A minibinder and its interface with a Galdieria cytoplasmic protein

The starting design was a 67-residue minibinder with four helices, modelled with its first helix lying against a cytoplasmic protein from Galdieria. Every structure and effect reported here came from computational prediction, not measurement.

Target sequence, possibly one domain of the protein: MSQSDLILNIRLIKSFEYRNIKYLLLKNVSPSTTGKELKELIDNKIRSQPNLASFLNCAFDTIKVYTLSDQSFKDQSLVINFDHEDWIIGDSETLESKGVSNGAEISYFNMEQYQNFKKNPVTKW

Starting binder: GFYNMEPDDFIILVMKNTKSPEEGLKYLRVFLRELLRKGDIDKARELVEDIPDPFIKRELLKILAQQ

On helix 1, binder D8 and D9 formed salt bridges with target K14, while binder I12, M15 and K16 lay against target Y18. The target's terminal tryptophan, W125, met binder V14, M15, P21 and L28 and made a hydrogen bond with binder T18. From helix 3, binder E46 and D50 paired with target K22.

The first candidate, I56->V in helix 4, was predicted to stabilize the complex and became the running best. The isoleucine had only grazed target W125, whereas valine packed against it. The tryptophan also gained contact with binder D53 and lost it with binder V14 and L28. Valine is one carbon smaller, so it may have allowed the ring to settle differently.

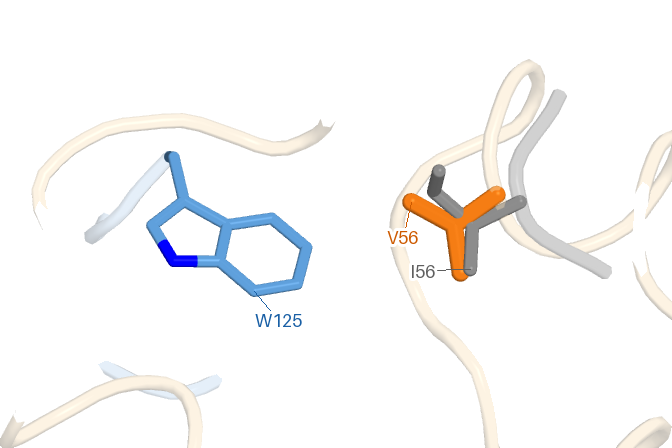
I56->V beside target W125, with the old side chain in gray, the new one in orange and the target in blue. In every panel, a dashed line is a polar contact in that particular model; only those that persist from model to model count as bonds in the text.

P21->Q, in helix 2, left predicted affinity about the same and was not kept. Glutamine rested against target W125 as proline had. Its methylene groups could plausibly offer a surface much like that of the proline ring.

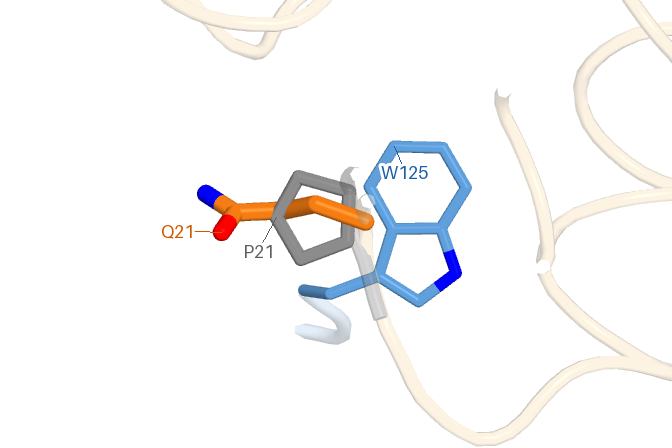
P21->Q beside target W125.

With D9->G/M15->Y, predicted affinity fell sharply. Binder D9 had paired with target K14, and M15 had touched target Y18, K124 and W125. The edited binder could not be placed reliably. Glycine removes a charge and tends to weaken helices, while tyrosine is bulkier and stiffer than methionine, so either edit or both could have been responsible.

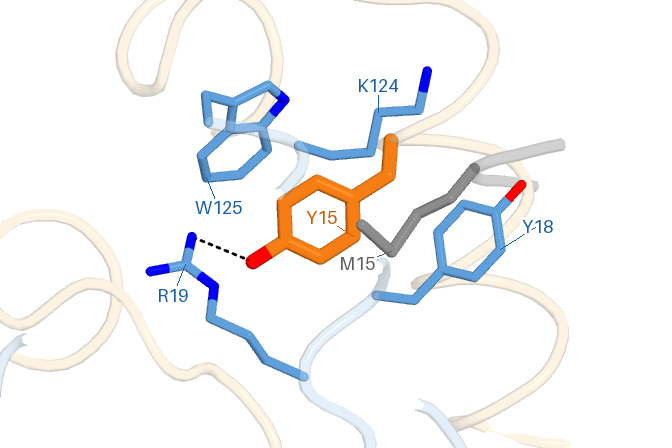
M15->Y with target Y18, R19, K124 and W125.

D53->E, in the loop before helix 4, was predicted to be neutral, and the running best stood. Both side chains lay against target W125. The position apparently had room for an extra methylene with the negative charge preserved.

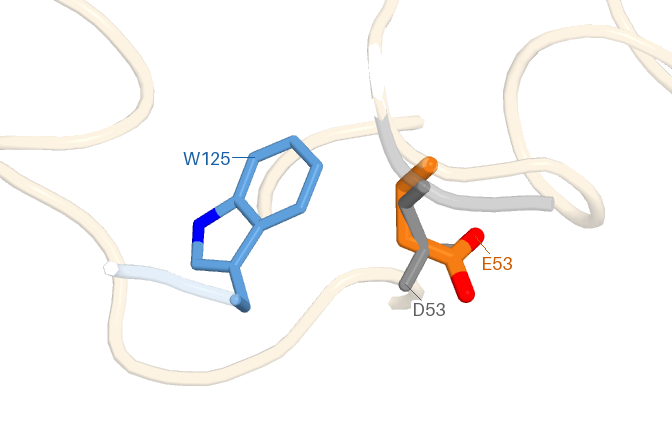
D53->E beside target W125.

D8->F made little difference to predicted affinity and was set aside. Aspartate had formed a salt bridge with target K14 and hydrogen bonds with target N20 and S54. Phenylalanine instead spread across target K14, N20, I21, K22 and F55. Nearby contacts shifted too: binder D9 gained a hydrogen bond to target S54, for example, and binder I12 exchanged target Y18 for K14. The new packing and these adjustments may have offset the lost polar bonds.

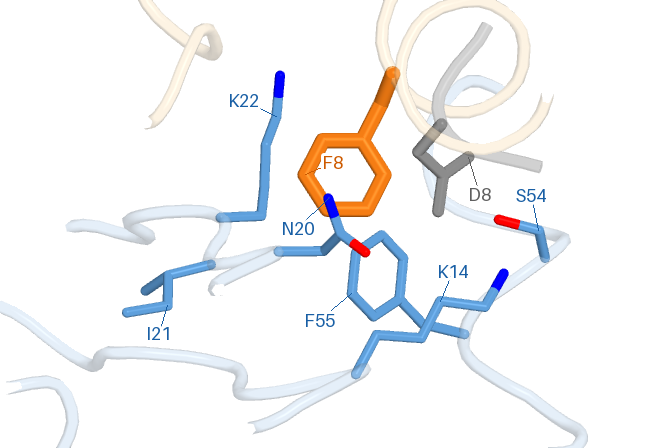
D8->F with target K14, N20, I21, K22, S54 and F55.

The pair P21->W/D53->F was predicted to destabilize the complex. Both original residues had bordered target W125, and no dependable arrangement emerged for their replacements. Two large aromatic side chains might have crowded the tryptophan's site, though their separate effects could not be told apart.

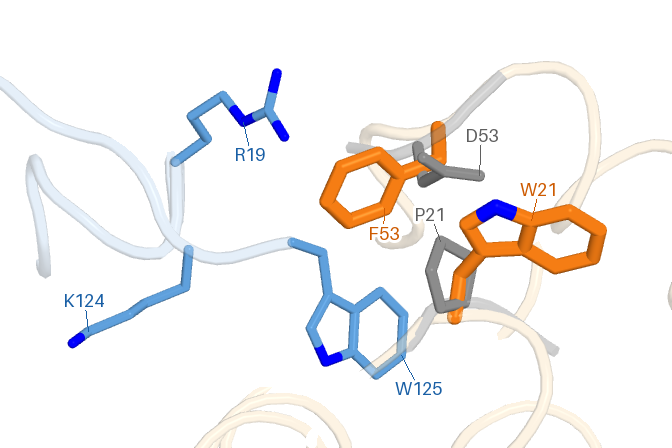
P21->W/D53->F with target R19, K124 and W125.

D8->L was predicted to be strongly deleterious. Leucine could not reproduce the aspartate's polar bonds to target K14, N20 and S54, and the binder's placement became uncertain. Loss of charge alone was an insufficient explanation, because phenylalanine had been tolerated. Perhaps the branched leucine gave up those bonds without supplying the broad packing of a flat ring.

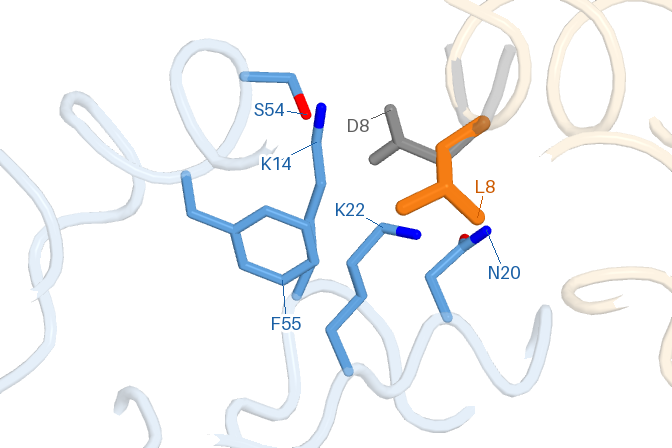
D8->L with target K14, N20, K22, S54 and F55.

For M15->R/D53->N, the predicted affinity fell steeply. Binder M15 had lain among target Y18, K124 and W125, with D53 also touching the tryptophan, but the new contacts could not be trusted. Arginine would bring a positive charge near target K124, and asparagine would remove a negative charge from the same region. Either change might have contributed.

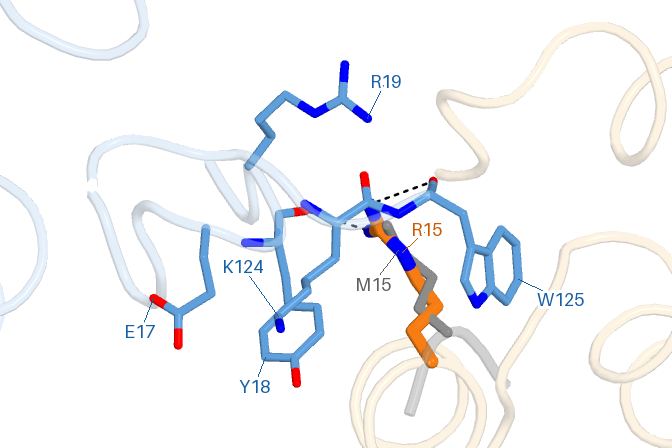
M15->R with target E17, Y18, R19, K124 and W125.

Predicted affinity held steady with D8->E, so aspartate stayed. Glutamate preserved the salt bridge to target K14 and the hydrogen bonds to target N20 and S54. Among the changes elsewhere, binder D9 lost its bridge to target K14, and binder V14 regained contact with target W125. The longer acid seemed able to do the same job after some local rearrangement.

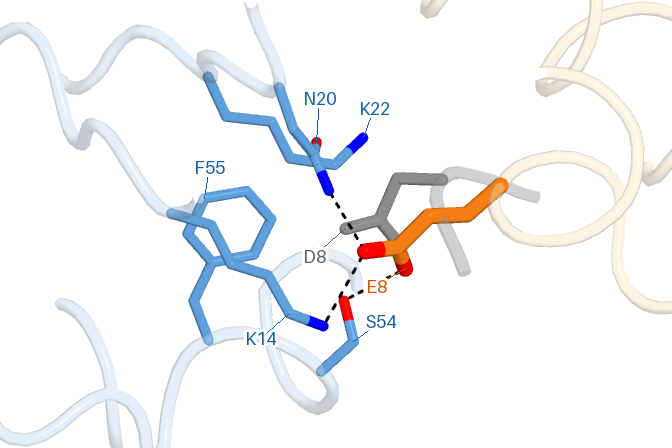
D8->E with target K14, N20, K22, S54 and F55.

V56->W was predicted to destabilize the complex, and valine was retained. The new ring still touched target W125, but binder T18 lost its hydrogen bond to that residue, while binder M15 and T18 gained backbone hydrogen bonds with target K124. The added bulk probably displaced the end of the target chain, consistent with valine also outperforming the larger isoleucine.

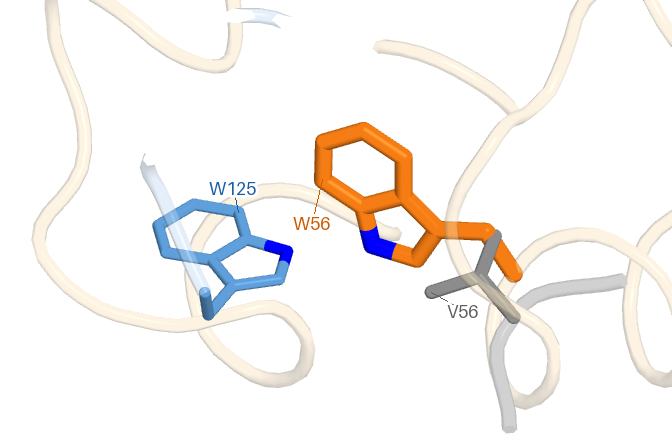
V56->W beside target W125.

K16->Q, in helix 1, was neutral in the prediction and was not carried forward. Glutamine leaned on target Y18 just as lysine had. This suggested that the contact depended on the side chain's carbon stem more than on its positive tip.

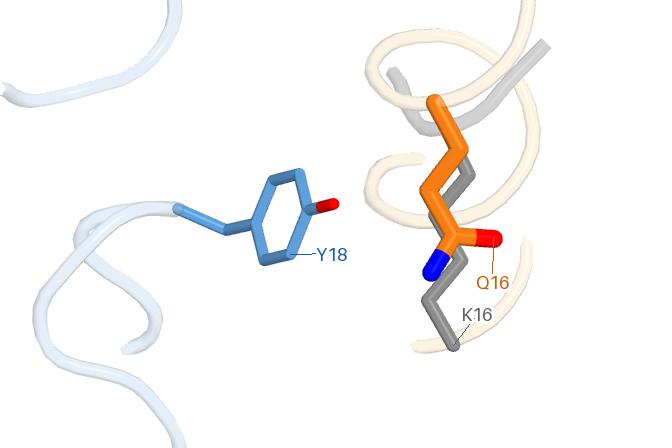
K16->Q beside target Y18.

Combining two edits as D8->L/P21->S brought a large fall in predicted affinity. Binder D8 had bonded to target K14, N20 and S54, and P21 had met target W125; afterwards there was no reliable model of the interface. Since D8->L alone had caused a large fall, it was enough to account for this one, and the effect of serine remained unknown.

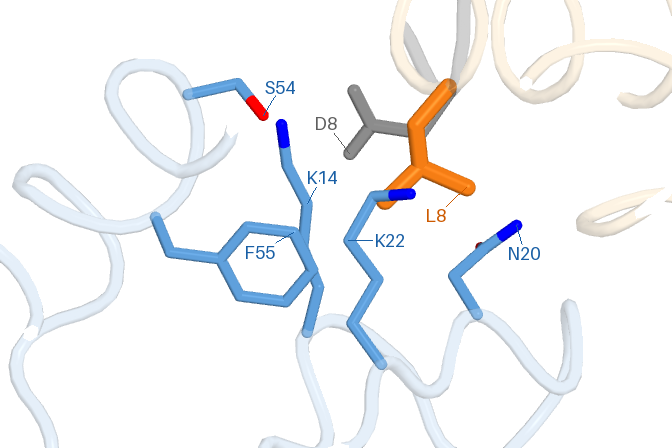
D8->L with target K14, N20, K22, S54 and F55.

M15->V was predicted to destabilize the complex greatly. Methionine had spanned target Y18, K124 and W125, whereas the valine design had no well-defined position on the target. This single edit showed that position 15 was sensitive in its own right. Valine is short, branches close to the backbone and favors helices less, so it probably could not replace a flexible chain reaching between two target loops.

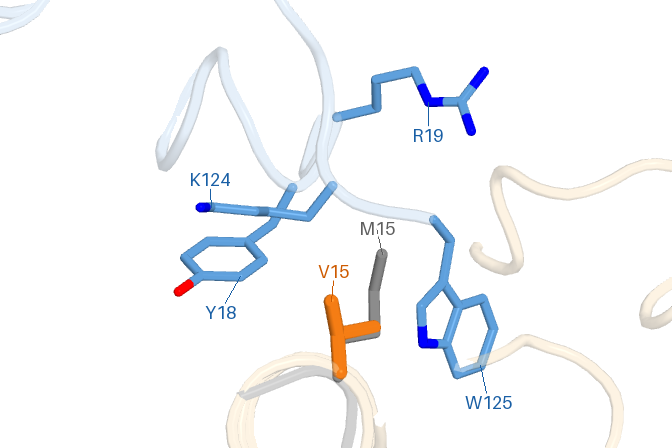
M15->V with target Y18, R19, K124 and W125.

With D53->Q, predicted affinity fell. Glutamine still touched target W125, but the tryptophan lost contact with binder V56 and regained it with binder V14. Because the similarly sized glutamate had been tolerated, a negative charge here may have helped maintain the favored arrangement, although no salt bridge was seen to support that idea.

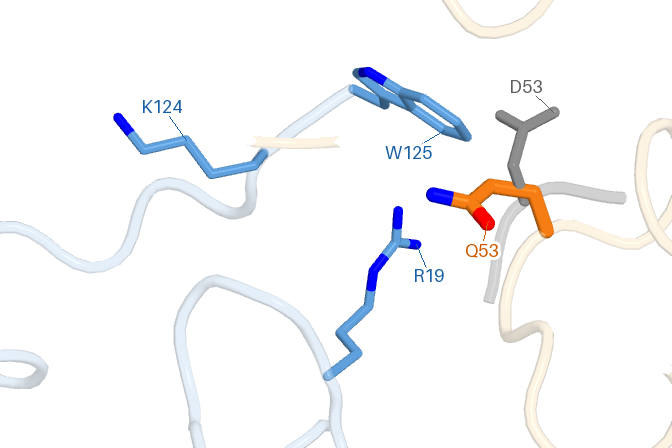
D53->Q with target R19, K124 and W125.

E6->Y, in the loop before helix 1, was predicted to be beneficial and joined V56 in the running best. Glutamate had touched target S54, while tyrosine covered both A53 and S54 in a target helix. The acid had made no salt bridge, and a broad ring likely fitted over these small side chains better.

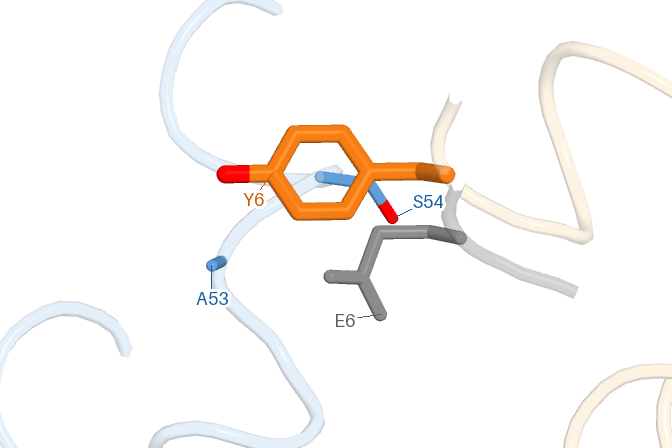
E6->Y with target A53 and S54.

On that background, I12->E/D53->E made predicted affinity rise, and both edits entered the running best. Binder E12 kept the isoleucine's packing against target Y18 and N20 and added a hydrogen bond to N20. Binder E53 stayed against target W125. D53->E alone had been neutral in an earlier design, which pointed to position 12 as the likelier source of the gain, without excluding a joint effect. Glutamate can pack with its stem while accepting a hydrogen bond at its tip.

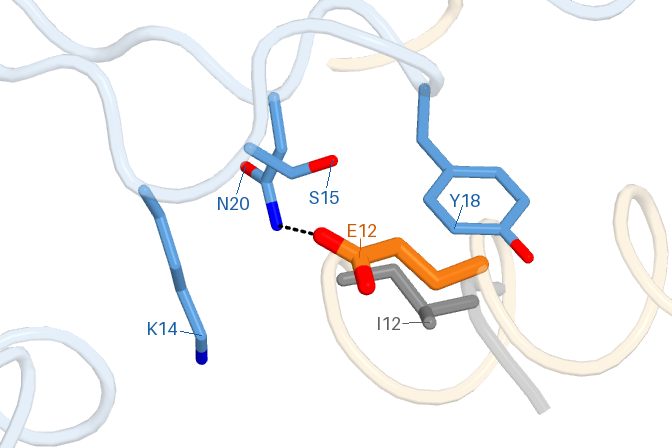
I12->E with target K14, S15, Y18 and N20.

L61->Q, in helix 4, left predicted affinity essentially unchanged and was not adopted. Neither leucine nor glutamine made a consistent contact with the target, which probably explained why the change in polarity mattered so little.

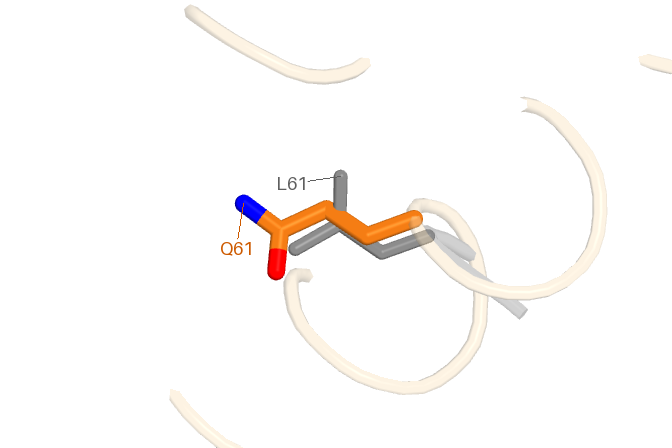
L61->Q, with no target residue near enough to be drawn.

The best design overall carried E6->Y/I12->E/D53->E/I56->V. Its predicted affinity was far above that of the starting design, and its interface was modelled with confidence.

Final binder: GFYNMYPDDFIELVMKNTKSPEEGLKYLRVFLRELLRKGDIDKARELVEDIPEPFVKRELLKILAQQ

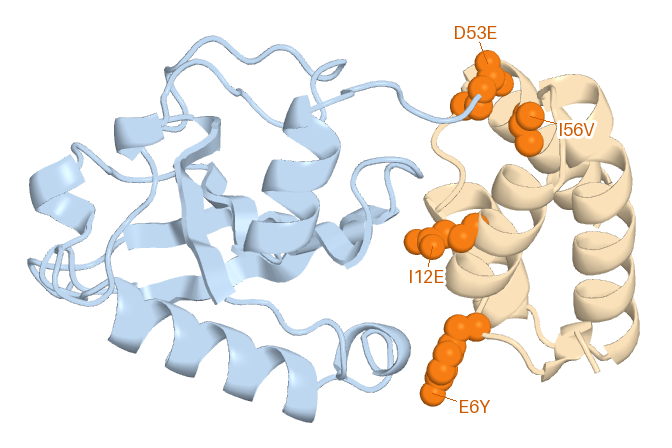
The whole final complex, with the target in pale blue, the binder in pale orange and the side chains that differ from the start as orange spheres.

Taken together, the predictions favored a binder that cradled target W125 without crowding it. That meant a long, flexible methionine at binder position 15, a small valine at 56 and an acid at 53, with proline or glutamine at 21. Binder T18 supplied a hydrogen bond to the tryptophan, though it was never edited.

Facing target K14, Y18 and N20, the predictions favored an acidic first helix, with aspartate or glutamate at binder position 8, where phenylalanine was also tolerated, and probably glutamate at 12. Binder D9 was retained but never tested alone. Tyrosine at binder position 6 suited target A53 and S54, and either lysine or glutamine at 16 served against target Y18. The salt bridges from binder E46 and D50 to target K22 remained in the final design, their contribution untested.

The clearest choices to avoid, by these predictions, were leucine at binder position 8 and valine at 15, followed by tryptophan at 56 and glutamine at 53. The combinations D9->G/M15->Y, M15->R/D53->N and P21->W/D53->F were also disfavored, although that evidence applied only to each pair as a whole.